Side-chain swaps in a minibinder against Immunity protein 7

A histidine on a helix of Immunity protein 7, from Nocardia, faces both helices of a 63-residue minibinder. Around it, the target offers a loop tyrosine, a small hydrophobic patch and a mix of acidic and basic side chains. All structures and outcomes here come from computer models, not measurements.

The target sequence is MFEYHGWLTVQYDVEYDDHAQLESTYRALAAKLDAFDTGSGLVDLRRVNGQIQLHFGGYTNHPHWSVLDSFNEVGTIAPGSFGTLWVRNDEDPELHNEFQIFAMRRGQTITASDTLLSPCVPLIENQDE

The starting binder is MTELERMLLEREAQIEAAKAEIKELKARGGGGAKALEREVVAEIKQLTREWMNIQDIEDRRAQ

Each variant makes one swap in the working design, meaning the best design so far.

What happens with Q55D, at a glutamine on the binder's second helix that only grazes target E23, R27 and R47? The variant ranks far worse, and no reliable pose emerges. Aspartate is shorter and adds negative charge near target E23 and the binder's own D56 and D59, so repulsion is a possible cause.

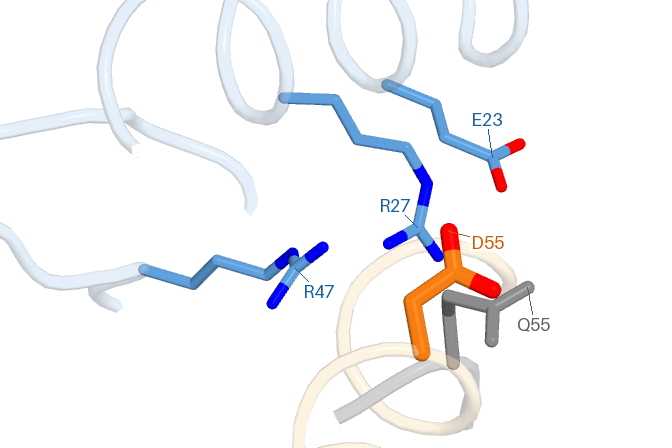
Q55D is shown with the old side chain in gray, the new one in orange, and target E23, R27 and R47 in blue. Here and below, any dashes link polar atoms that lie close in one sampled model; the description keeps to bonds found in a majority of the models.

How does V41A fare, trimming a second-helix valine that rests against target Y16? It is predicted to destabilize the complex greatly. The binder's placement becomes uncertain, but alanine probably leaves too little hydrophobic surface to cover the tyrosine ring.

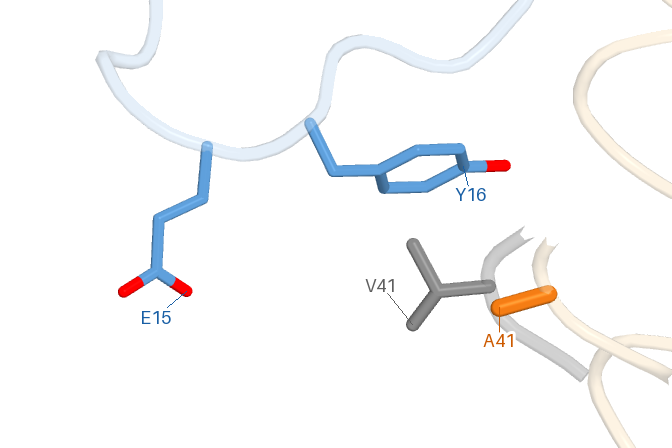
V41A appears beside target E15 and Y16.

What does M52R do to the second helix, where methionine nestles among target L22, R47, G50 and I52? This variant ranks far worse and has no dependable pose. The swap likely forces a positive charge into a largely nonpolar patch, next to an arginine of the target.

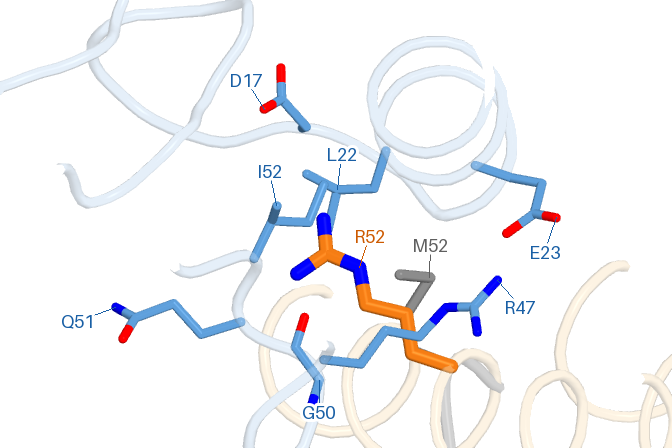
M52R is laid onto the earlier design's pose, with target D17, L22, E23, R47, G50, Q51 and I52.

And D59N, which neutralizes an aspartate late in the second helix that lies near target E23 and forms salt bridges with R27 and R47? It ranks worse, with the docking left unresolved. Losing the attraction to the arginines presumably outweighs any relief from repulsion by E23.

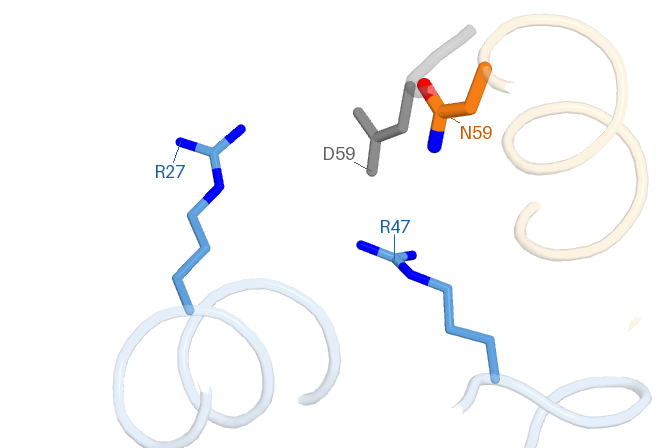
D59N is drawn with target R27 and R47.

What follows from T48I, at a second-helix threonine lying against target D18 and H19? The prediction is a much less stable complex, whose contacts cannot be read reliably. Isoleucine is larger and has no hydroxyl, which may suit this close, polar spot poorly.

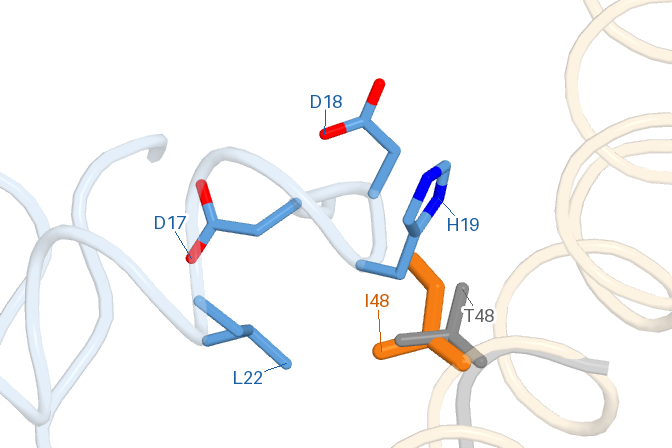
T48I is overlaid on the earlier design's pose, with target D17, D18, H19 and L22.

How about Q55Y, putting a ring where the binder's glutamine brushes target E23, R27 and R47? The variant ranks worse and settles into no clear position. Tyrosine may be too bulky and rigid to fit among these charged side chains.

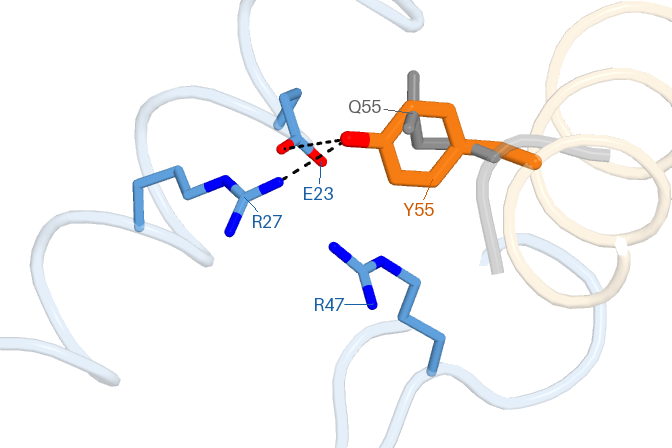
Q55Y is shown near target E23, R27 and R47.

On the binder's first helix, what comes of I15N, at an isoleucine touching target H19? The swap is predicted to destabilize the complex. There is no trustworthy pose to inspect, though polar asparagine probably makes a poorer resting surface for the histidine ring.

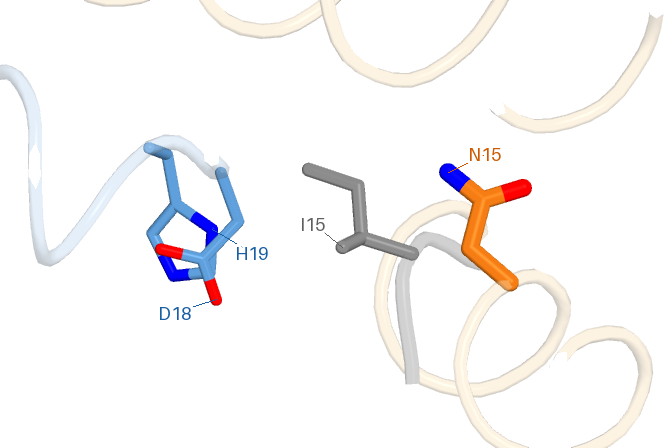
I15N is placed on the earlier design's pose, with target D18 and H19.

What is the effect of L36R, at a second-helix leucine with no lasting target contact? It ranks better, and R36 joins the working design. The arginine makes no steady contact either, so the interface does not explain the gain. A longer-range attraction to the acidic target is one possibility.

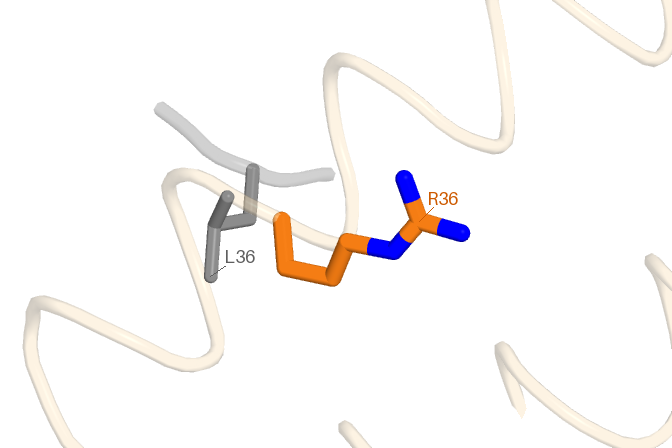
L36R is shown with no target residue near enough to draw.

Where does M52N land, with a small polar side chain replacing the binder methionine among target L22, R47, G50 and I52? It ranks far worse, and its pose is uncertain. Since both arginine and neutral asparagine fare badly, the patch seems to favor a long, nonpolar side chain.

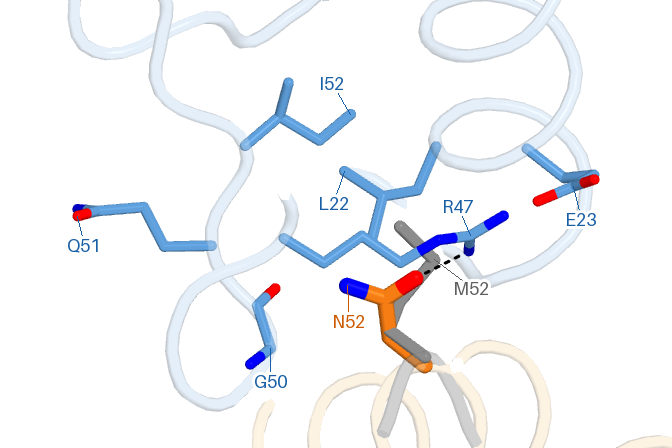
M52N appears with target L22, E23, R47, G50, Q51 and I52.

What about W51R, at a second-helix tryptophan that leans on target H19 and E23? A less stable complex is predicted. Arginine still touches H19 but loses E23, despite their opposite charges. Elsewhere, binder I22 meets target Y16, binder M52 trades target I52 for H19, binder D56 stops packing against target R47, and binder D59 is no longer close to target E23. The broad ring may help hold the helix in register.

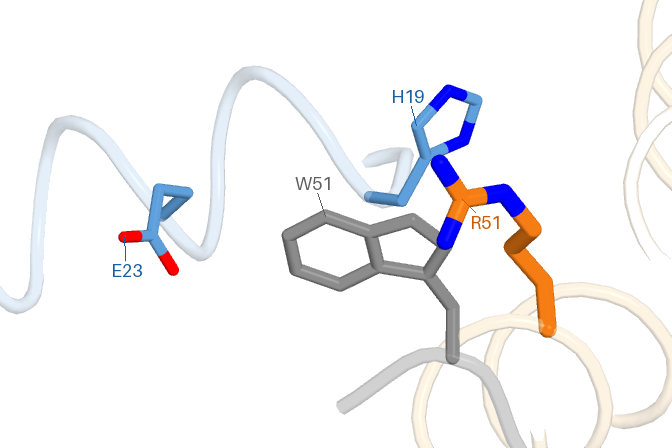
W51R is drawn beside target H19 and E23.

How does E12D compare, shortening a first-helix glutamate that lies against target H19? The ranking is essentially unchanged, and the swap is not kept. Aspartate forms a hydrogen bond to H19, while binder R49 loses contact with target N49. These effects may cancel, or each may be small.

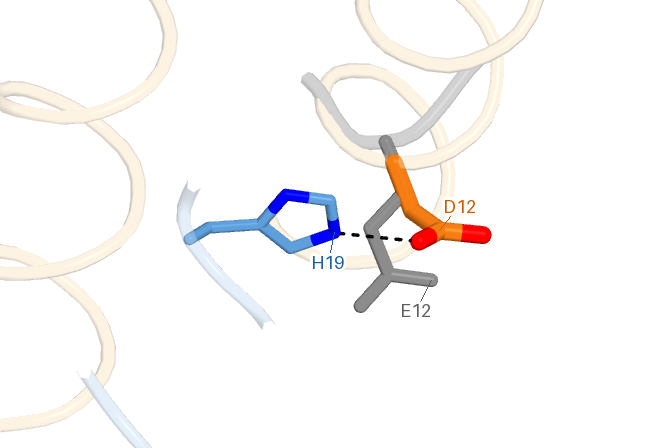
E12D is shown with target H19.

And E12H, replacing that same glutamate beside target H19 with histidine? This swap is predicted to stabilize the complex and is carried forward alongside R36. Binder H12 forms a hydrogen bond to H19. Because aspartate does so too without a gain, the benefit more likely comes from the ring or from removing negative charge near an acidic stretch of the target.

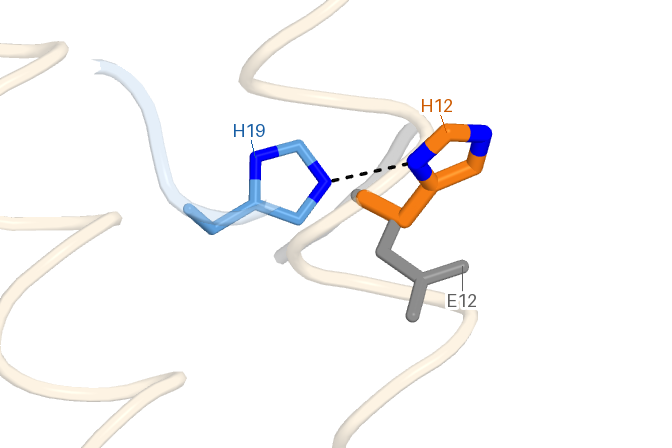
E12H appears next to target H19.

What does L8K bring, at a first-helix leucine that has no steady partner on the target? The variant ranks better, so the working design now carries K8, H12 and R36. Lysine finds no steady partner either, leaving the result unexplained by contacts. As with L36R, positive charge may complement the target's overall negative charge.

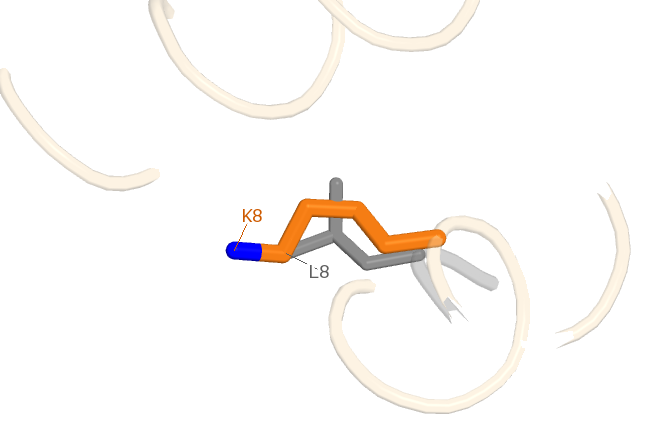
L8K is shown without target residues, as none is close enough.

How does I22W turn out, enlarging a first-helix isoleucine that just reaches target Y16? It is predicted to destabilize the complex severely. Tryptophan does lie against Y16, but binder V41 and K45 lose that tyrosine. Binder T48 also leaves target D18, and binder R49 picks up target G50. The large ring appears to gain its contact by displacing the second helix.

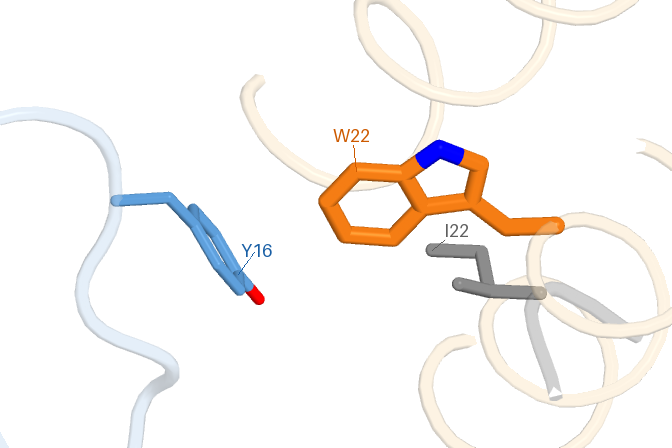
I22W is drawn with target Y16.

What results from R49A, cutting back a second-helix arginine that rests on target N49? It ranks worse. Alanine still touches N49, yet binder K45, T48 and M52 lose their respective contacts with target Y16, D18 and I52. The long side chain may help seat the helix, and its charge may also contribute.

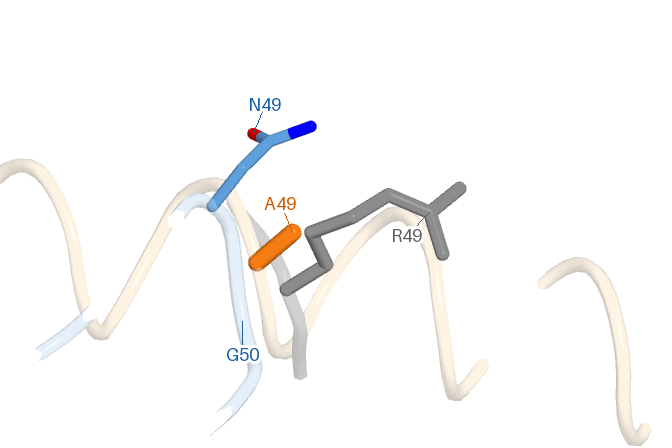
R49A appears beside target N49 and G50.

What does Q55Y do in the current working design, where the glutamine now sits against target E23 and R47? Here it ranks far worse, with no reliable pose. The penalty is larger than in the starting binder, perhaps because glutamine now fits more closely and there is more to disrupt.

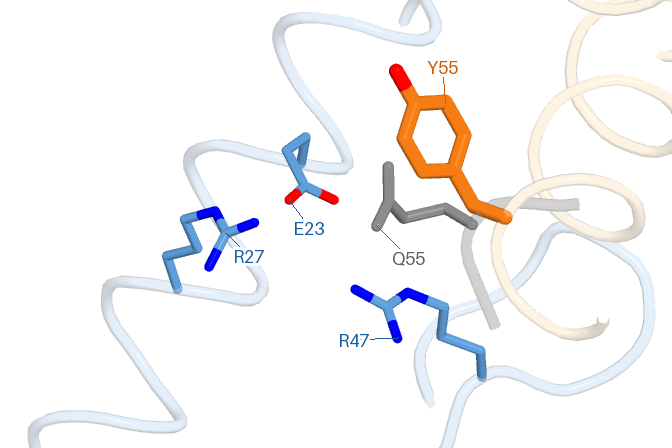
Q55Y is shown in this later design with target E23, R27 and R47.

The best design overall combines L8K, E12H and L36R. It ranks far better than the start, and its interface is predicted with confidence. Its sequence is MTELERMKLERHAQIEAAKAEIKELKARGGGGAKAREREVVAEIKQLTREWMNIQDIEDRRAQ

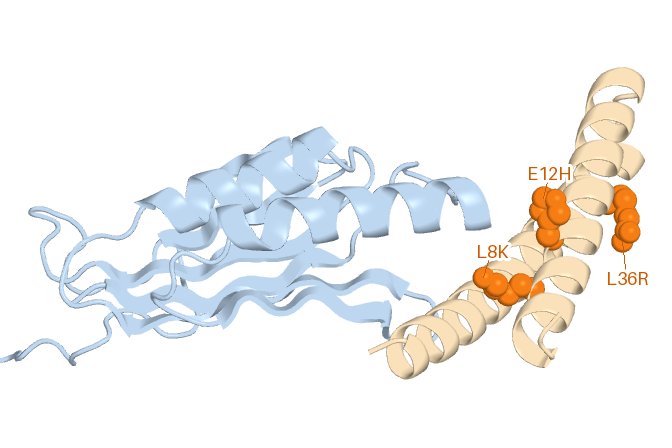
The whole final complex shows the target in pale blue, the binder in pale orange, and the side chains that differ from the start as orange spheres.

So what does this target want from a binder? The predictions favor an interface carried mostly by the second helix. That means hydrophobic V41 against target Y16, small polar T48 against target D18 and H19, aromatic W51 across target H19 and E23, and long nonpolar M52 by target L22 and I52. They also favor binder R49 beside target N49, a neutral, flexible Q55, and an acidic D59 facing target R27 and R47. Binder N53 forms hydrogen bonds to target N49 and G50, and binder K19 and D56 form salt bridges with target D18 and R47 respectively, though no variant tests them.

On the first helix, the predictions favor nonpolar I15 and a histidine at position 12, both against target H19. Away from the contacts, they prefer positive side chains to leucine at binder positions 8 and 36. They argue against polar replacements at binder positions 15 and 52, trimming 41 or 49, arginine at 51, neutralizing 59, an acid at 55, and extra bulk at 22, 48 or 55.